# Swapping side chains on an antibody against a phage connector protein

The target is a phage gp6-like head-tail connector family protein from Enterobacterales. Its site spans helices and loops, mixing charged side chains with hydrophobic ones.

Target sequence: MSPTVEEVLLHCRIDDDAESTLISDYIEAAVDRAKNYLNRGLYEENIPEGDPDGLVIKGSIKLALLLAVGFWYENREAQQLPEGFFSLLSPYRFIPL

The binder is an antibody Fv, starting from: VH: DVQLQESGPSLVKPSQTLSLTCSVTGDSVKNRAWSWIRKFPGNRLEYMGYVAGDRYTVYNPSLKSRISITRDTSKNQYYLDLNSVTTEDTATYYCANLDLEYWGQGTLVTVSA VL: DIVLTQSPATLSVTPGNSVSLSCRASQSVHILLHWYQQKSHESPRLLIKFVAIRESGIPSRFSGSGSGTDFTLSINSVETEDFGMYFCQQDLDQIDTFGGGTKLEIK

All structures and binding effects here are predicted by a model, not measured in experiments. Numbering runs sequentially along each chain, without an antibody scheme. Binder residues are marked heavy or light, and the rest belong to the target. Each mutant is compared with the parent, the best design so far.

## What do heavy Tyr50Arg, heavy Ala52Met and light Ile31Val do?

They bring a large predicted loss, with no reliable pose. In the parent, heavy Tyr50 lies against target Lys58, light Ile31 meets His11, and heavy Ala52 grazes the target's loops. Arginine beside lysine may be repulsive, though no swap is tested alone.

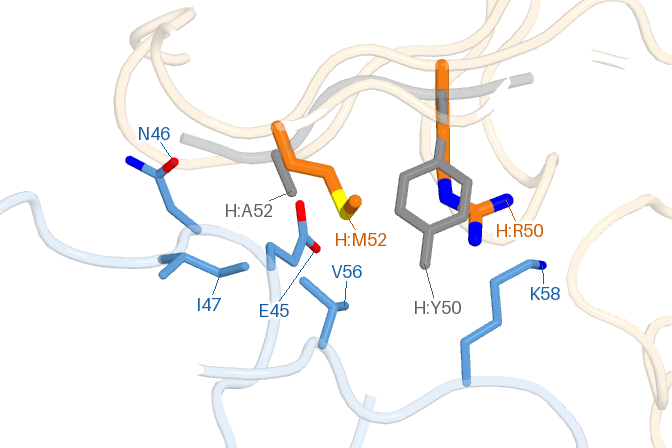
Heavy Ala52Met and Tyr50Arg are shown near Glu45, Ile47, Val56 and Lys58, with old side chains gray, new ones orange and target residues blue. Only one of the repeated predictions is pictured each time, with dashes for its possible hydrogen bonds; some don't hold up in repeat predictions, and the text doesn't count them.

## How do heavy Leu98Val, light Leu32Trp and light Ile53Met fare?

This mutant is a far poorer predicted binder and cannot be placed confidently. Light Leu32 normally fits against Gly59 and Leu63, where tryptophan may be too bulky. The other swaps could disturb packing on Lys58, Glu7 and Leu10.

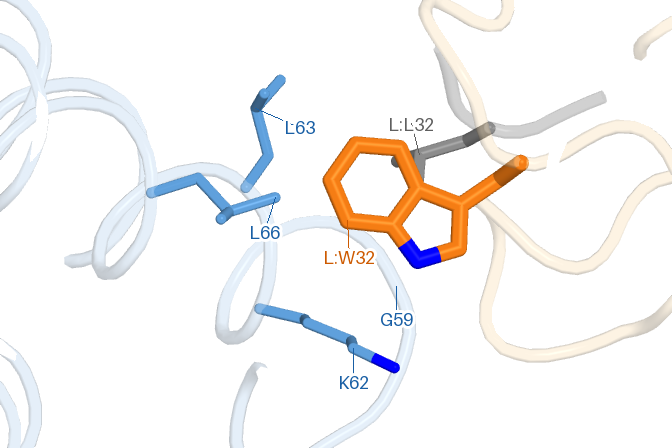
Light Leu32Trp is shown with target Gly59, Lys62, Leu63 and Leu66.

## What about heavy Ala33Pro, Arg55Ile and Leu98Thr?

These swaps are expected to hurt badly, and no dependable pose emerges. Heavy Ala33 shares a backbone hydrogen bond with Glu45, which proline, rigid and lacking an amide hydrogen, could disrupt. Threonine also offers Lys58 less hydrophobic surface than heavy Leu98 does.

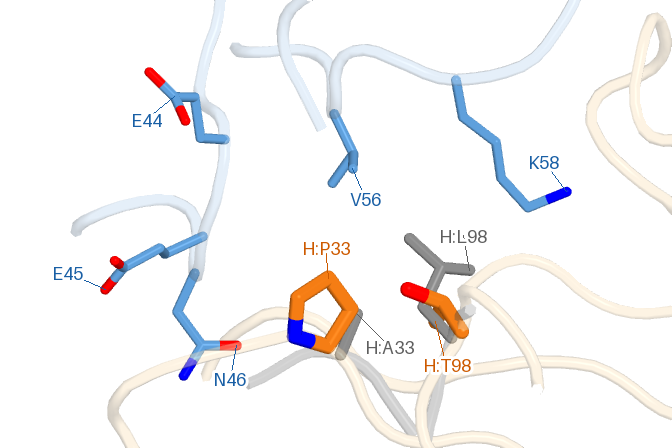
Heavy Ala33Pro and Leu98Thr appear near target Glu45, Asn46, Val56 and Lys58.

## What comes of light Phe50Met and Asp91Tyr?

The result is a predicted gain, and this mutant becomes the parent. Light Met50 keeps the contact with Glu7 and trades Lys62 for Leu10. Light Tyr91, like the aspartate before it, only brushes Lys58 and Gly59. Removing a poorly paired charge may help, but the contacts offer no clear explanation.

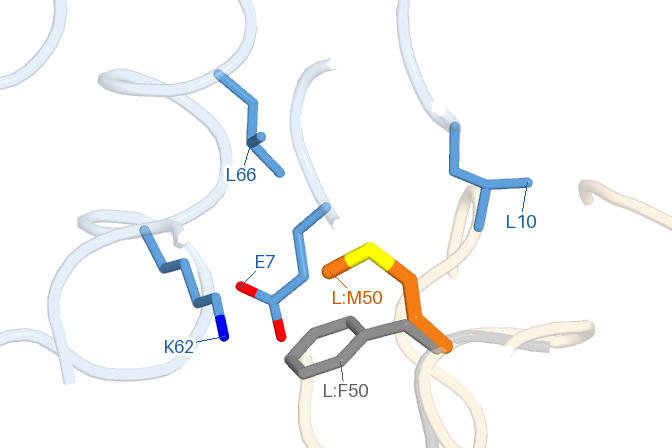
Light Phe50Met is shown with target Glu7, Leu10, Lys62 and Leu66.

## How do heavy Asp54Thr, light Ile31Leu and light Met50Phe compare?

They make a better predicted binder, and all three carry forward alongside light Tyr91. Heavy Asp54 sits near the similarly negative Glu49, whereas threonine hydrogen-bonds to it, plausibly relieving repulsion. Light Leu31 keeps the His11 contact, and the restored light Phe50 covers Glu7, Leu10 and Leu66.

The gain belongs to the combination, and it comes despite losing the backbone-to-backbone bonds from heavy Ala33 to Glu45 and heavy Ala52 to Ile47.

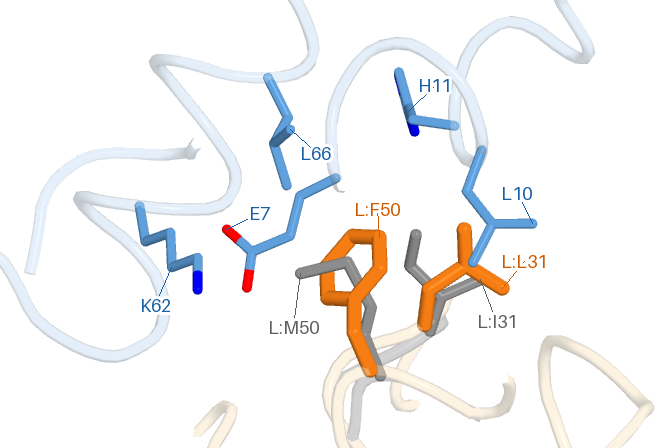
Light Met50Phe and Ile31Leu appear beside target Glu7, Leu10, His11 and Leu66.

## What happens with heavy Arg32Ile, light Ile53Leu and light Asp96Tyr?

A large predicted loss follows, leaving the pose uncertain. The parent has salt bridges from heavy Arg32 to Glu45 and from light Asp96 to Lys58. Neutral replacements can form neither, which probably matters more than the conservative swap at light 53.

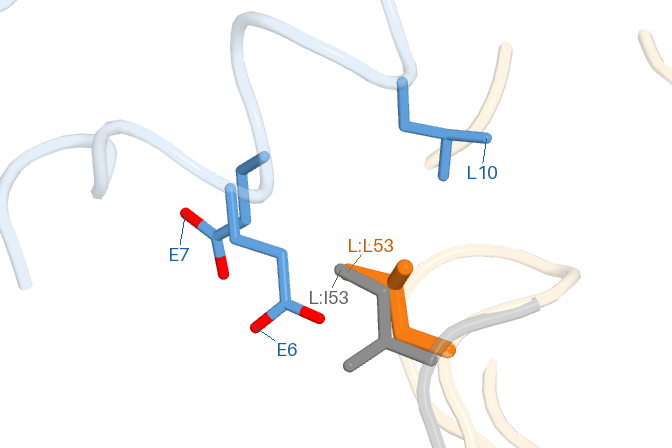
Light Ile53Leu is shown with target Glu6, Glu7 and Leu10.

## Do heavy Arg32His and light Tyr91His help or hurt?

They are expected to hurt. Heavy His32 still touches and hydrogen-bonds to Glu45, but the salt bridge is gone. Light His91 gains packing on Lys58, and heavy Ala33 regains its bond to the Glu45 backbone. These additions apparently cannot make up for losing arginine's charge, the tyrosine, or both.

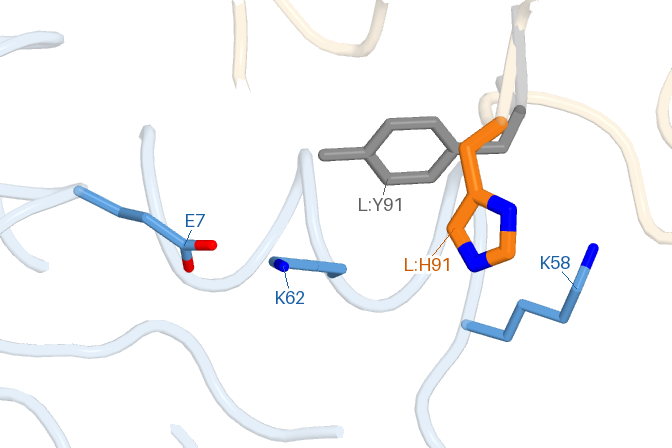
Light Tyr91His appears near target Glu7, Lys58 and Lys62.

## Where do heavy Arg32Pro and light Tyr91Asp lead?

They give a much poorer predicted binder with no trustworthy pose. Proline cannot form the Glu45 salt bridge and may distort the first heavy-chain binding loop, while aspartate returns a negative charge to light 91.

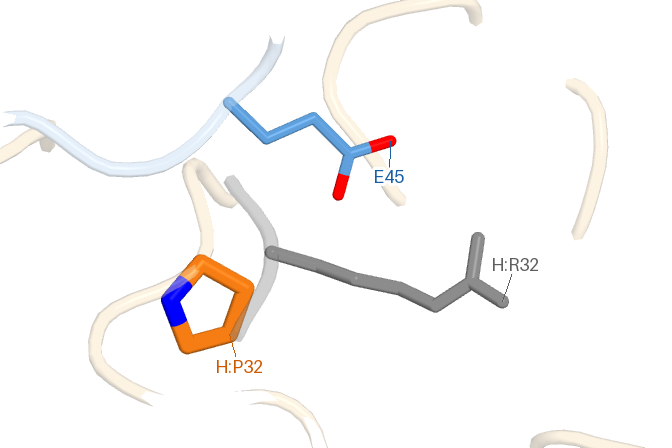
Heavy Arg32Pro is shown beside target Glu45.

## What do light Phe50Trp, Leu92Phe and Gln94Lys change?

The predicted loss is large. Light Trp50 adds a hydrogen bond to Glu7 but shifts from Leu10 to Lys62, and light Phe92 reaches Leu88. Light Lys94 loses a backbone hydrogen bond to Lys58 and brings a like charge toward it. The new contacts seem not to repay those given up.

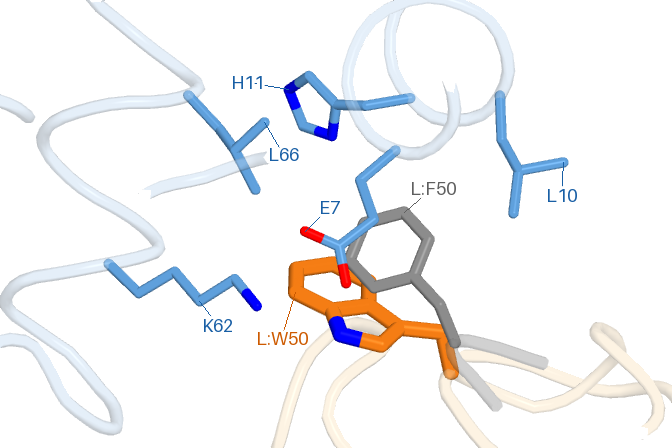
Light Phe50Trp appears with target Glu7, Leu10, Lys62 and Leu66.

## How about heavy Thr54Tyr and light Leu31Ile?

This pair is expected to hurt considerably. Heavy Tyr54 rests against Glu49 without threonine's hydrogen bond, while light Ile31 still meets His11. Elsewhere, heavy Arg71 loses its bond to Asn46, and light Phe50 leaves Leu10 and Leu66 for Lys62, suggesting a shift across the interface.

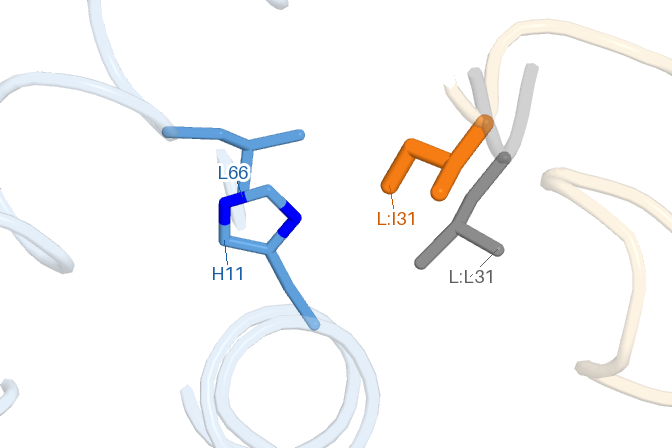
Light Leu31Ile is shown with target His11 and Leu66.

## What follows from heavy Arg32Asn, light Leu31Ser and light Gln94Asp?

The mutant is a far poorer predicted binder. Heavy Asn32 touches Glu45 without a salt bridge, and light Ser31 replaces packing on His11 with a hydrogen bond. Light Asp94 bonds to Tyr92 instead of Lys58. New hydrogen bonds may earn little here, since polar groups must shed water to form them.

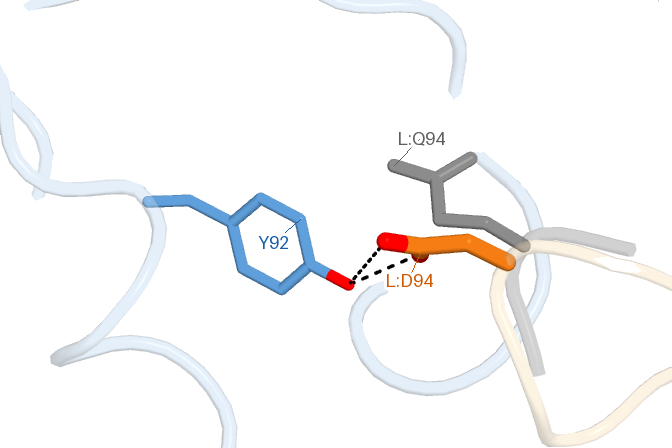
Light Gln94Asp appears beside target Tyr92.

## How do heavy Arg32Pro, heavy Thr54Tyr and light Ile95Ala perform?

Together they produce a large predicted loss. Heavy Pro32 scarcely reaches Glu45, and neighboring heavy Ala33 lets go of it too. The hydrogen bonds to Glu49 and Asn46 also disappear. Light 95 has no stable target contact in either form, so the heavy swaps are the likelier cause.

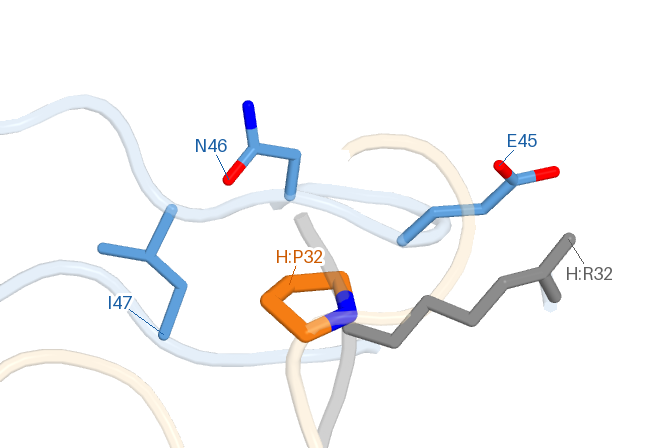
Heavy Arg32Pro is shown near target Glu45, Asn46 and Ile47, with the old binder laid onto the new pose.

## What is the effect of heavy Ala33Ile, light His30Gly and light Phe50His?

They are expected to hurt greatly, and the pose is unresolved. Glycine removes the side chain that meets Leu63, and histidine offers Leu10 and Leu66 a smaller, more polar ring. Heavy Ile33 may also crowd Glu45.

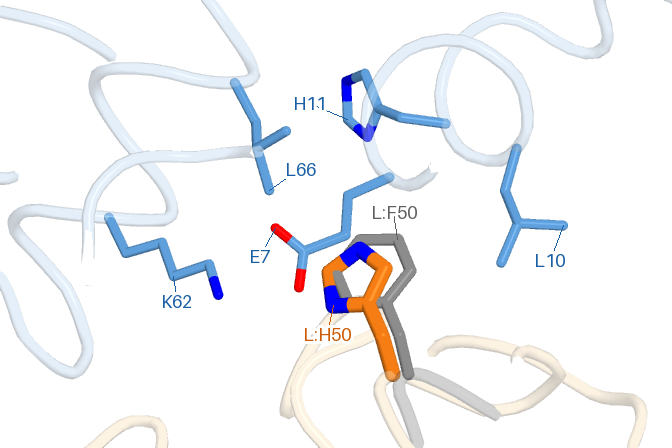
Light Phe50His appears with target Glu7, Leu10, Lys62 and Leu66.

## What do heavy Thr54Glu, light Ala52Ser and light Tyr91Asp bring?

They bring a steep predicted loss. Heavy Glu54 puts negative charge back beside Glu49, probably renewing the repulsion. Light Ser52 and light Asp91 make only glancing contacts, but light Phe50 loses Leu10 and light Gln94 loses its bond to Lys58.

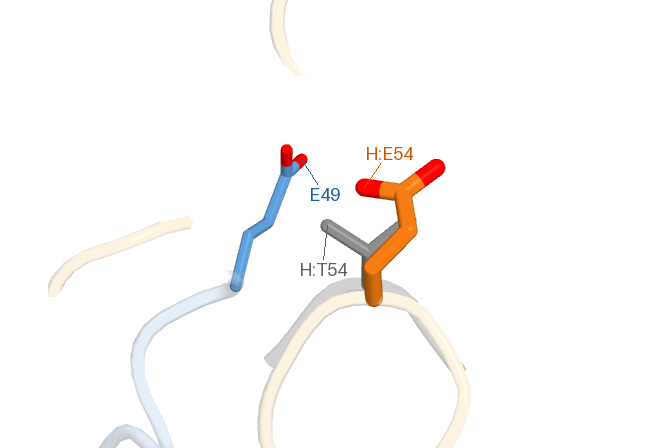
Heavy Thr54Glu is shown beside target Glu49.

## How do heavy Ala33Ile and Ala52Tyr turn out?

This is a much poorer predicted binder. Heavy Ile33 meets Asn46 and Val56 instead of Glu45, and heavy Tyr52 takes over Ile47 from heavy Tyr56. Heavy Arg32 loses its packing on Glu45, and heavy Arg71 trades its Asn46 bond for a Glu49 salt bridge. The added bulk seems to push these loops out of alignment.

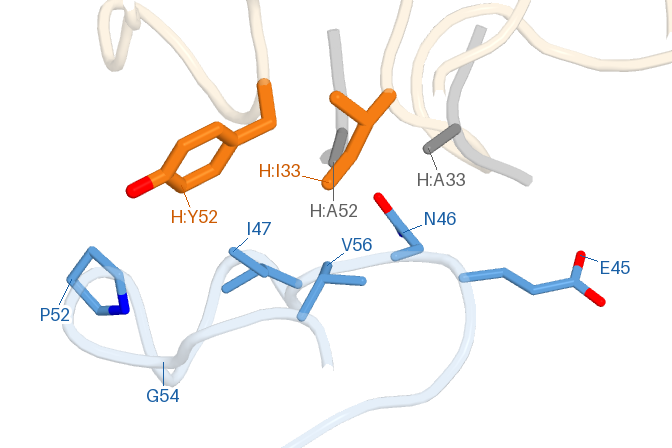
Heavy Ala33Ile and Ala52Tyr appear near target Glu45, Asn46, Ile47 and Val56.

## Do light Phe50Ile and Asp96Gly make a difference?

Yes, they are expected to hurt substantially. Light Ile50 keeps Glu7 and Leu10 but no longer reaches Leu66. Light Gly96 gives up the Lys58 salt bridge, and the bond from light Gln94 to that lysine goes too. Either swap could account for the result.

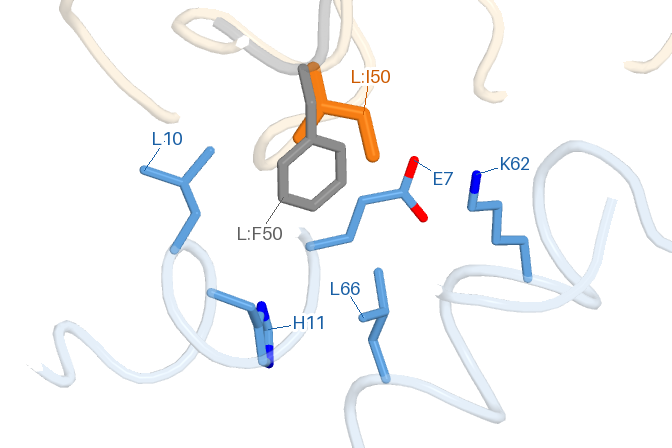
Light Phe50Ile is shown with target Glu7, Leu10, Lys62 and Leu66.

## What about heavy Gly53Tyr and light Phe50Leu?

The outcome is a large predicted loss without a reliable pose. Heavy Gly53 skims Asn46 and Ile47, where tyrosine may not fit or may strain the binder's loop. Leucine at light 50 may also cover the target's helices less well than phenylalanine.

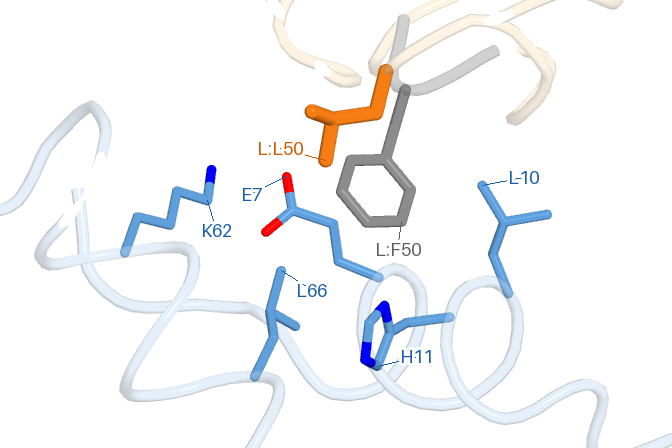
Light Phe50Leu appears with target Glu7, Leu10, Lys62 and Leu66.

## Heavy Asp54Thr, light Ile31Leu and light Asp91Tyr together

The best design carries these three swaps, with light Phe50 back in place, and is a far better predicted binder than the start. Its interface is modelled with confidence.

Final sequence: VH: DVQLQESGPSLVKPSQTLSLTCSVTGDSVKNRAWSWIRKFPGNRLEYMGYVAGTRYTVYNPSLKSRISITRDTSKNQYYLDLNSVTTEDTATYYCANLDLEYWGQGTLVTVSA VL: DIVLTQSPATLSVTPGNSVSLSCRASQSVHLLLHWYQQKSHESPRLLIKFVAIRESGIPSRFSGSGSGTDFTLSINSVETEDFGMYFCQQYLDQIDTFGGGTKLEIK

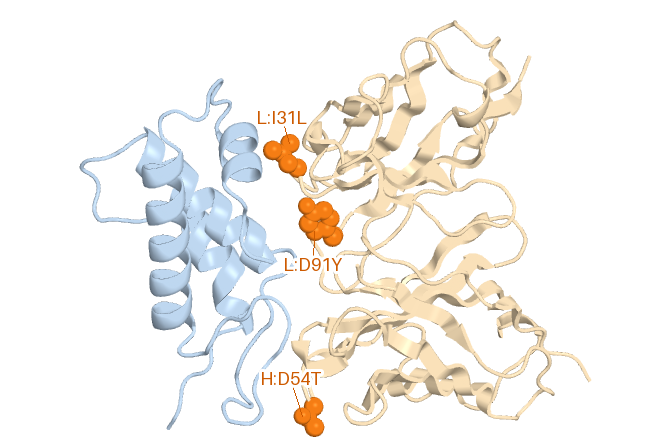
The final complex shows the target in pale blue and the binder in pale orange, with side chains that differ from the start as orange spheres.

## What does this target want from a binder?

Every mutant combines swaps, so preferences at single positions are inferences.

Along the target's acidic loop, the predictions favor heavy Arg32 paired with Glu45, a small neutral hydrogen-bonding residue such as heavy Thr54 beside Glu49, and heavy Arg71 bonded to Asn46. Small residues at heavy 33, 52 and 53 appear to leave room for this arrangement, with heavy Tyr56 covering Ile47 and Leu55.

Around target Lys58, they favor a salt bridge from light Asp96, packing from heavy Tyr50 and heavy Leu98, and a backbone hydrogen bond involving light Gln94. Nearby at light 91, tyrosine appears preferable to aspartate, although it makes little contact.

On the helices, they favor mostly hydrophobic packing: light Phe50 across Glu7, Leu10 and Leu66, light Ile53 beside it, and leucines at light 31, 32 and 92 against His11, Gly59 and Leu63, respectively.

The predictions argue against removing either salt bridge, placing an acid or a bulky ring at heavy 54, putting proline at heavy 32 or 33, and enlarging the small heavy-chain residues that face the target's loop.